Redesigning a minibinder for 2-haloacid dehalogenase

The binder covers a mostly helical patch of 2-haloacid dehalogenase from Saccharopolyspora, where alanines, glycines and prolines form a largely nonpolar surface bordered by charged side chains. All structures and binding outcomes here are computed predictions, not measurements.

Target sequence: MSFDVSRLSVLIFDVLGTVVDERGSFRAATRAALQEAGEPDETCDALATAWLARTEELLDEAAGGEYRPMDRLSREALEHAVKATDVSLDEDALTALNAEGMRPKPWPDAAPGVGALADRFNVVALSNTTALALAEITRRGGLRWTLALSSELVGAYKPDPSVYRRALELMRVEPDQALMVASHPWDLRAAAEQGMSTALIAREGVEEADSAEEDEFDLKAGTIAELAAELL

Starting binder, 83 residues: SESEEVRQEGKALAAEIDALLHRVEDPDLQAEVAQLLGRMLRVVGDQKQALRESDDLAGVNRRFREKIAEHQRRLDRLQEKAA

Co-folded model of the target and the binder:
Amino acid sequence: MSFDVSRLSVLIFDVLGTVVDERGSFRAATRAALQEAGEPDETCDALATAWLARTEELLDEAAGGEYRPMDRLSREALEHAVKATDVSLDEDALTALNAEGMRPKPWPDAAPGVGALADRFNVVALSNTTALALAEITRRGGLRWTLALSSELVGAYKPDPSVYRRALELMRVEPDQALMVASHPWDLRAAAEQGMSTALIAREGVEEADSAEEDEFDLKAGTIAELAAELL
Amino acid sequence: SESEEVRQEGKALAAEIDALLHRVEDPDLQAEVAQLLGRMLRVVGDQKQALRESDDLAGVNRRFREKIAEHQRRLDRLQEKAA
Repeated sequence: MSFDVSRLSVLIFDVLGTVVDERGSFRAATRAALQEAGEPDETCDALATAWLARTEELLDEAAGGEYRPMDRLSREALEHAVKATDVSLDEDALTALNAEGMRPKPWPDAAPGVGALADRFNVVALSNTTALALAEITRRGGLRWTLALSSELVGAYKPDPSVYRRALELMRVEPDQALMVASHPWDLRAAAEQGMSTALIAREGVEEADSAEEDEFDLKAGTIAELAAELL
Repeated sequence: SESEEVRQEGKALAAEIDALLHRVEDPDLQAEVAQLLGRMLRVVGDQKQALRESDDLAGVNRRFREKIAEHQRRLDRLQEKAA
């Protein structure tokens, strides 16, 4: 598909992994939560790894079934992970940890990159996280969105086409006026099926980016700041 | 061209700041470098905008020259009739 920057008026950003460091945030949250219990770093990291992996599994399963919001999937995954790692956390601790896990920190380039782009484009967050979590990520990270759209408001998870179409509808643009920006090839492929242009952010540590074919996407950058310098 | 070289220099500076930012772990310094990156990215955008506006201004000037020439020709014809 031919890419024409002059047609672009909207940039649509995936959030988890692309804008925020999800893995690093889970690790930091588990270490902070278990620090008072004296758990070694290896146990904390094992819990974080199991928690993230199970959350991803539940999300994949839910993408084909009845909608359940991501904070419930995350909580179920956490309960599974504490059993798998033989960690003891009471109800209040599980609730607090799950809440912190739903507020991952942006990559350091995200706020300056998105902010600069927001001066020239309408910038949309399009995330599978909950509406509340997206709002908290936005506030905590100093992110500037024209529209922050959680798939919870659609009632379906990406890669369901309705999620991408809803974003385009709300922004009153045709697909060729929008650029989908993501670190996950599956997200970009789904957006491309809707006729959108695509930009891969090859975040270090996101292994799915290695599955992309050469020249499969219209743009590639290592960070959102790099993408911003190219588009501005 | 010199204009394109200035724009490419700006992008290279933004990339240097971005690389520095990702090496910084101190929260206060990270915030300062992130702010610098945001300012540099806006400069890059401003440089590109200025180039586009310059091309527009050249077109505007060309159209004014054409109108001046048209009015000059009309003035010449009026002066010839008066002679």

The binder's second helix lays Leu37 and Leu41 across target Pro112, Ala116, Ala225 and their neighbours, while its first helix adds polar contacts. Each trial changes the running best, initially this starting binder.

1. How does changing Ala14 to Asn and Gly45 to Ala affect affinity? Predicted affinity hardly moves, so the starting binder stays. Asn14, in the first helix, only grazes target Ala229. In the second helix, the added methyl of Ala45 rests on target Leu232 without evident benefit.

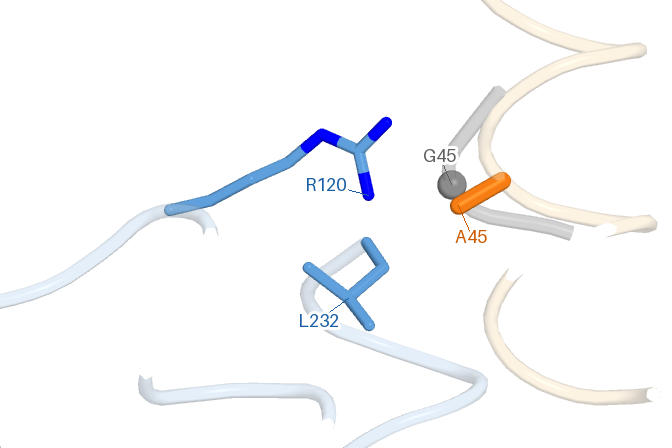
Gly45 to Ala beside target Arg120 and Leu232, with old side chains gray, new ones orange and target residues blue. Each close-up shows one of several predicted models, with close polar atoms joined by dashes; the text follows the consensus of the predictions, so the two can differ.

2. On a budget reserved for improvements, does Ala34 to Leu with Leu41 to Ile qualify? It doesn't; predicted binding falls sharply, and the pair is dropped. Position 34 still meets target Pro112, but Ile41 loses leucine's contact with target Ala229. Branching nearer the backbone may suit this alanine surface poorly, though neither change is tested alone.

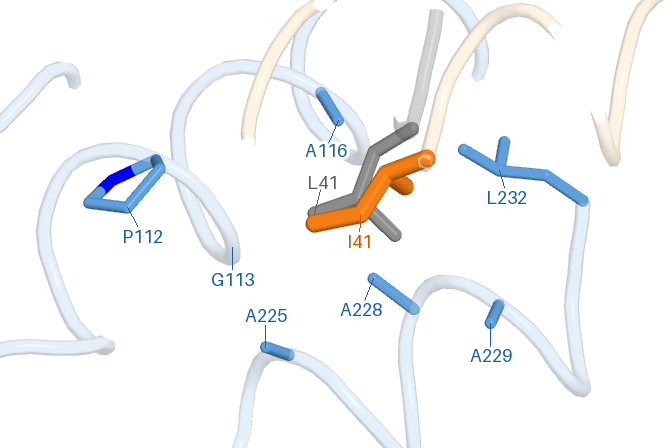
Leu41 to Ile among target Ala116, Ala225, Ala228 and Ala229.

3. Is binding worse or better with Ala34 to Phe and Val44 to Ile? Much better, as predicted, and this becomes the running best. Phe34 covers target Ala111 as well as Pro112. Ile44 settles against target Ala229 and Leu232, where valine only brushed Ala229. Broader nonpolar contact from either change could explain the gain.

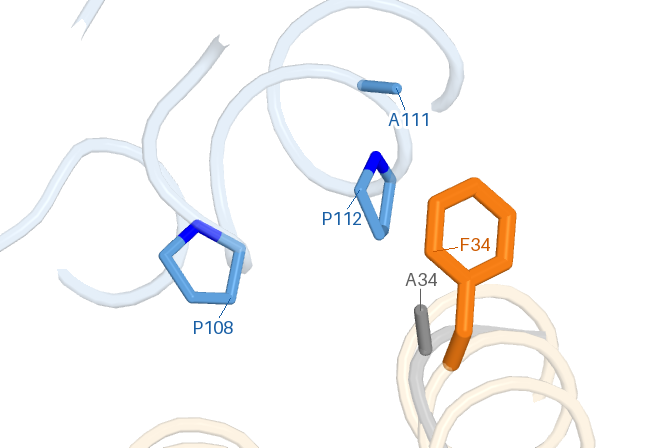
Ala34 to Phe beside target Pro108, Ala111 and Pro112.

4. Can Ile44 to Tyr with Lys48 to Tyr be ordered without fear of losing binding? No, binding is expected to drop steeply, and neither is kept. Tyr44 hydrogen-bonds to the backbone of target Ala229, and Tyr48 lies against target Arg120 and Leu232. However, binder Asp46 loses its salt bridge to Arg120. The rings may crowd this edge.

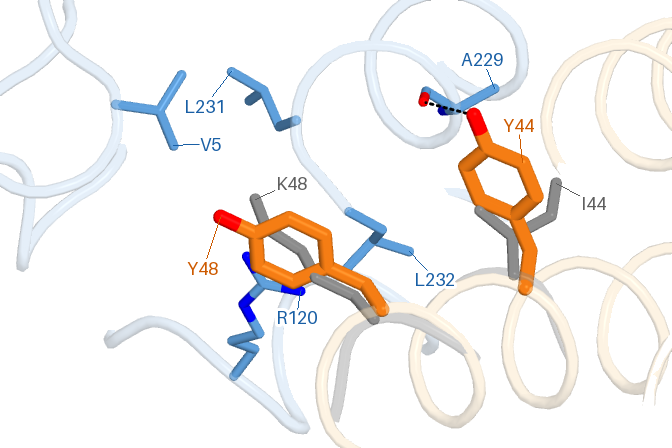
Ile44 to Tyr and Lys48 to Tyr near target Arg120, Ala229 and Leu232.

5. What verdict do Leu21 to Ala and Lys48 to Arg earn? Favourable; predicted binding rises, and both are carried forward. Ala21, in the first helix, largely withdraws from target Pro108, which binder Phe34 now reaches. Arg48 keeps lysine's contact with target Leu232 and adds a hydrogen bond to its backbone, plausibly contributing to the gain.

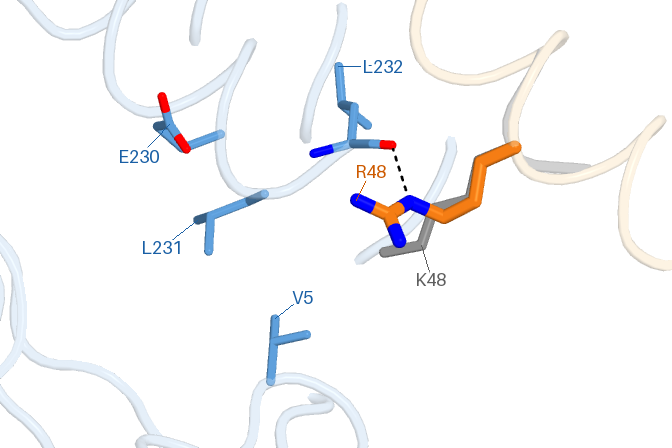
Lys48 to Arg near target Glu230, Leu231 and Leu232.

6. Do Arg42 to His and Gly45 to Glu make the binder less effective? Yes, far less in the prediction, so both are discarded. His42 offers target Asp119 a hydrogen bond in place of a salt bridge and no longer bonds to the target's Gly115 backbone. Glu45 presses against target Arg120 and Leu232, perhaps where space is limited.

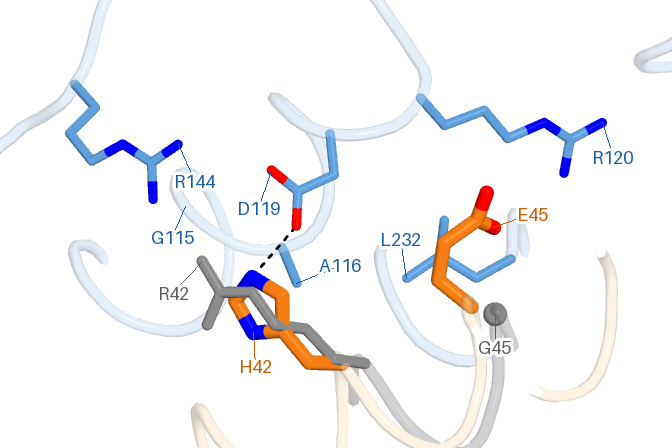
Arg42 to His and Gly45 to Glu near target Asp119, Arg120 and Leu232.

7. What happens to affinity with Arg7 to Trp and Ile44 to Met? Computed affinity decreases greatly, and the running best stands. Trp7, in the first helix, leans on target Leu232, while Met44 loses that contact. Binder Leu41 also slips off target Ala228 and Ala229, suggesting disturbed packing at the centre.

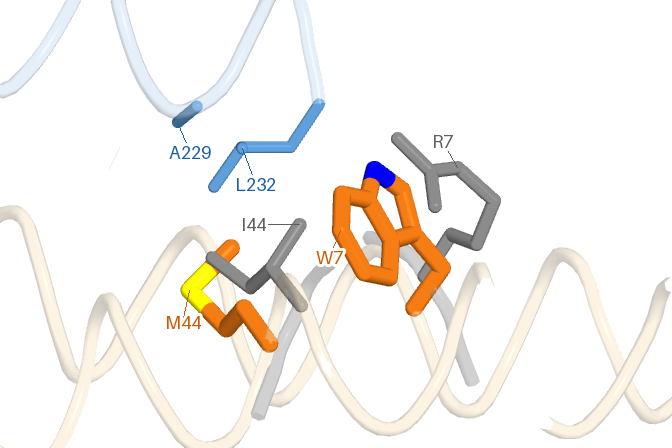
Ile44 to Met and Arg7 to Trp beside target Ala229 and Leu232.

8. If only improvements are worth buying, does Asp18 to Asn with Arg48 to Met qualify? No; predicted binding is far weaker, and the pair is rejected. Asn18 loses the hydrogen bond to target Thr223, and nearby binder His22 leaves target Asp109. Met48 still touches target Leu232, but its side chain cannot donate a hydrogen bond. Either end's losses could be responsible.

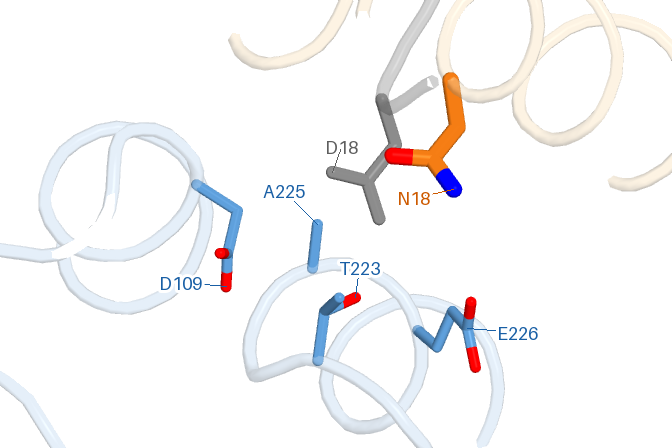
Asp18 to Asn near target Asp109, Thr223, Ala225 and Glu226.

9. Do Leu37 to Lys and Asp46 to Glu leave binding worse or better? Far worse by prediction, and neither stays. The binder cannot be placed reliably, so its new contacts are unknown. Leu37 had nestled against target Asp109, Pro112 and Ala225, where burying a charge may be costly. Asp46 had paired with target Arg120.

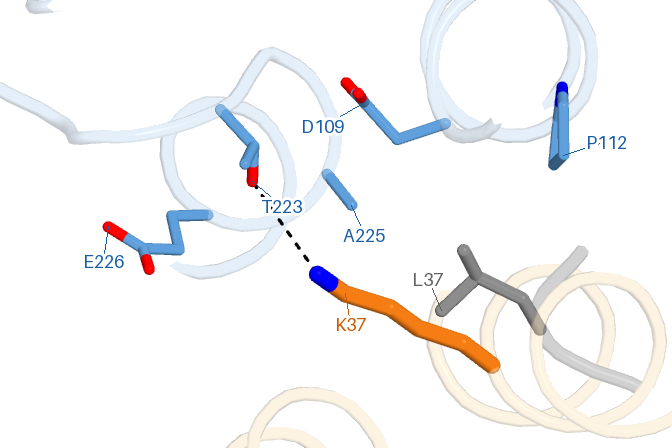
Leu37 to Lys with target Asp109, Pro112 and Ala225.

10. Is it safe for binding to order Phe34 to Ala with Gln72 to Arg? Yes, binding is expected to improve, and this becomes the running best. Ala34 still touches target Pro112, while binder Gln30 regains target Pro108. Position 72, in the third helix, has no lasting target contact before or after, and binder Asp46 loses its salt bridge. The contacts don't clearly explain the gain.

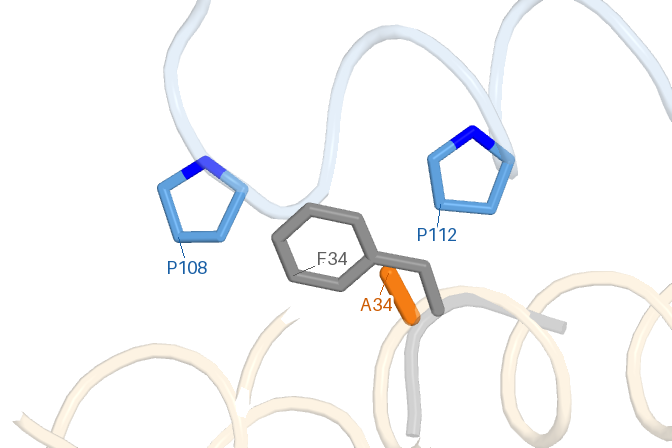
Phe34 to Ala beside target Pro108 and Pro112.

11. How would you judge Leu37 to Phe with Asp46 to Asn? Strongly unfavourable; predicted binding falls, and both are dropped. Position 46 is away from the target either way. Phe37 keeps leucine's partners, but binder Gln30 and Ala34 lose target Pro108 and Pro112, respectively. The larger ring may prop the helix away.

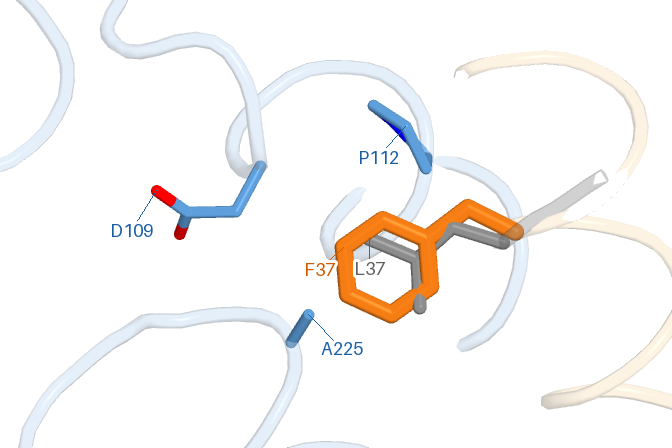
Leu37 to Phe among target Asp109, Pro112 and Ala225.

12. Is the binder less effective with Ile44 to Val and Gln47 to His? No, it is predicted to be about equally effective, and the running best is unchanged. Val44 gives up target Leu232 and skims Ala229, while position 47 stays out of steady contact. Isoleucine's extra carbon appears dispensable in this setting.

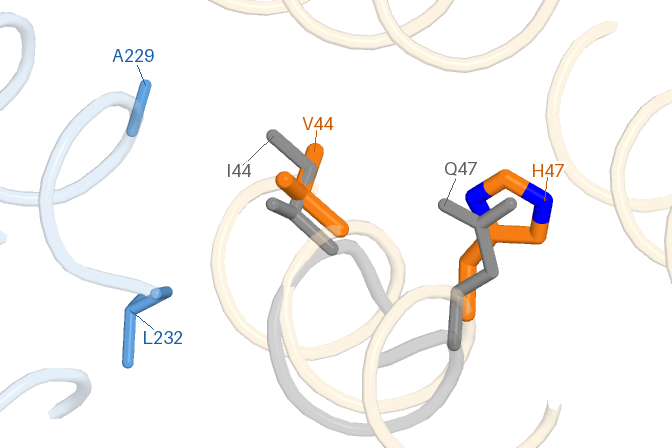
Ile44 to Val and Gln47 to His with target Ala229 and Leu232.

13. What effect do Ile44 to Asn and Arg48 to Glu have on affinity? Modelled affinity decreases sharply, so neither is retained. Both positions let go of target Leu232, and binder Lys11 loses its salt bridge to target Glu230. Polar asparagine probably suits leucine poorly, and glutamate cannot replace arginine as a hydrogen-bond donor.

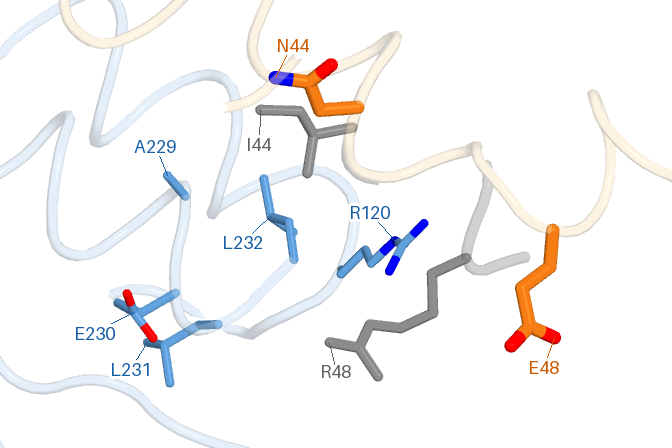
Arg48 to Glu and Ile44 to Asn near target Ala229, Glu230 and Leu232.

14. With funds only for stronger binders, does Gln8 to Arg with Gly45 to Ala qualify? It doesn't; predicted binding is essentially flat, and the running best stays. Position 8, in the first helix, never settles against the target. Ala45 again meets target Leu232, and again seems merely tolerated.

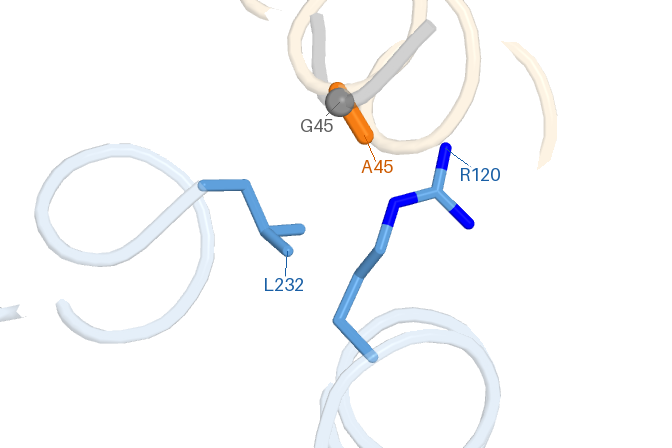
Gly45 to Ala beside target Arg120 and Leu232.

15. Is binding worse or better after Gln30 to Thr and Arg48 to Tyr? It is predicted to be much worse, and the pair is set aside. No dependable bound arrangement emerges. Shorter threonine might miss target Pro108, and tyrosine might forfeit arginine's bond to target Leu232, but both ideas rest on the old contacts.

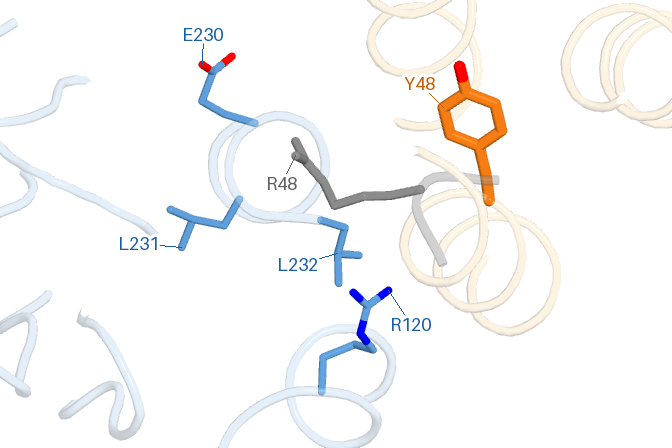
Arg48 to Tyr, laid onto the earlier design's pose, near target Arg120 and Leu232.

16. Could you order Leu37 to Phe with Leu41 to Tyr and count on keeping binding? No, a large drop is predicted, and the running best holds. The binder's placement is too uncertain to assign contacts. The leucines had fitted against target Pro112 and the surrounding alanines, which may leave little room for aromatic rings.

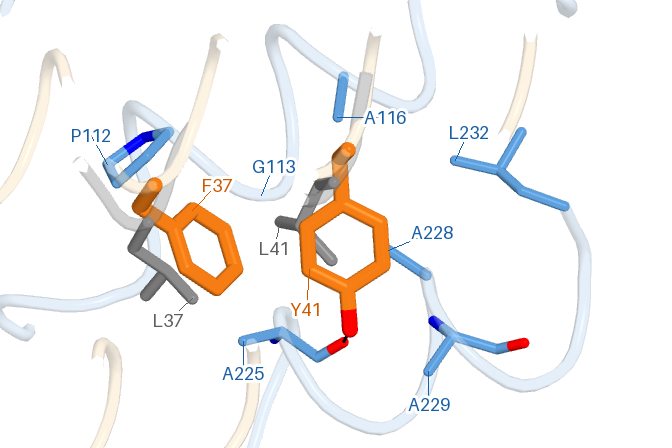
Leu41 to Tyr and Leu37 to Phe with target Pro112, Ala116, Ala225 and Ala229.

The overall best comes from trial 10 and carries Leu21 to Ala, Val44 to Ile, Lys48 to Arg and Gln72 to Arg. It is predicted to bind far better than the start, with a confidently modelled interface.

Final sequence: SESEEVRQEGKALAAEIDALAHRVEDPDLQAEVAQLLGRMLRVIGDQRQALRESDDLAGVNRRFREKIAEHRRRLDRLQEKAA

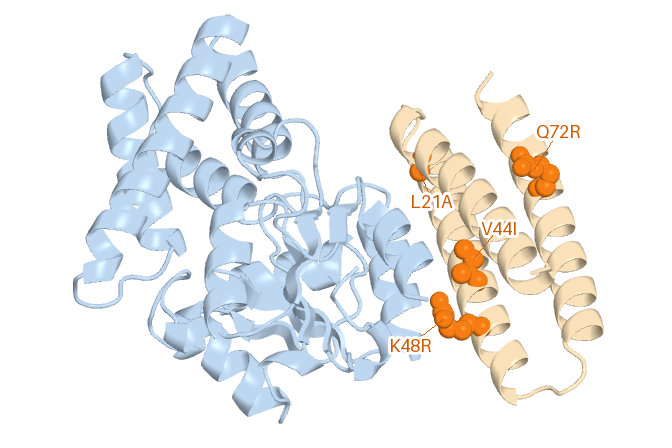
The final complex, with the target pale blue, the binder pale orange and side chains that differ from the start as orange spheres.

The predictions favour leucines at binder positions 37 and 41, covering the target's proline and alanine centre. Toward target Leu232, they favour isoleucine or valine at binder position 44, glycine or alanine at 45, and hydrogen-bonding arginine at 48. Alanine suffices at 21 and 34. Around the rim, they favour keeping binder Lys11, Asp18, His22 and Arg42, facing target Glu230, Thr223, Asp109 and Ala116, respectively.

Because changes come in pairs, individual blame is tentative. Still, the predictions argue against charge at binder position 37, aromatic rings at 37, 41, 44 or 48, isoleucine at 41, methionine or asparagine at 44, glutamate at 45, and losing the positive charge at 48.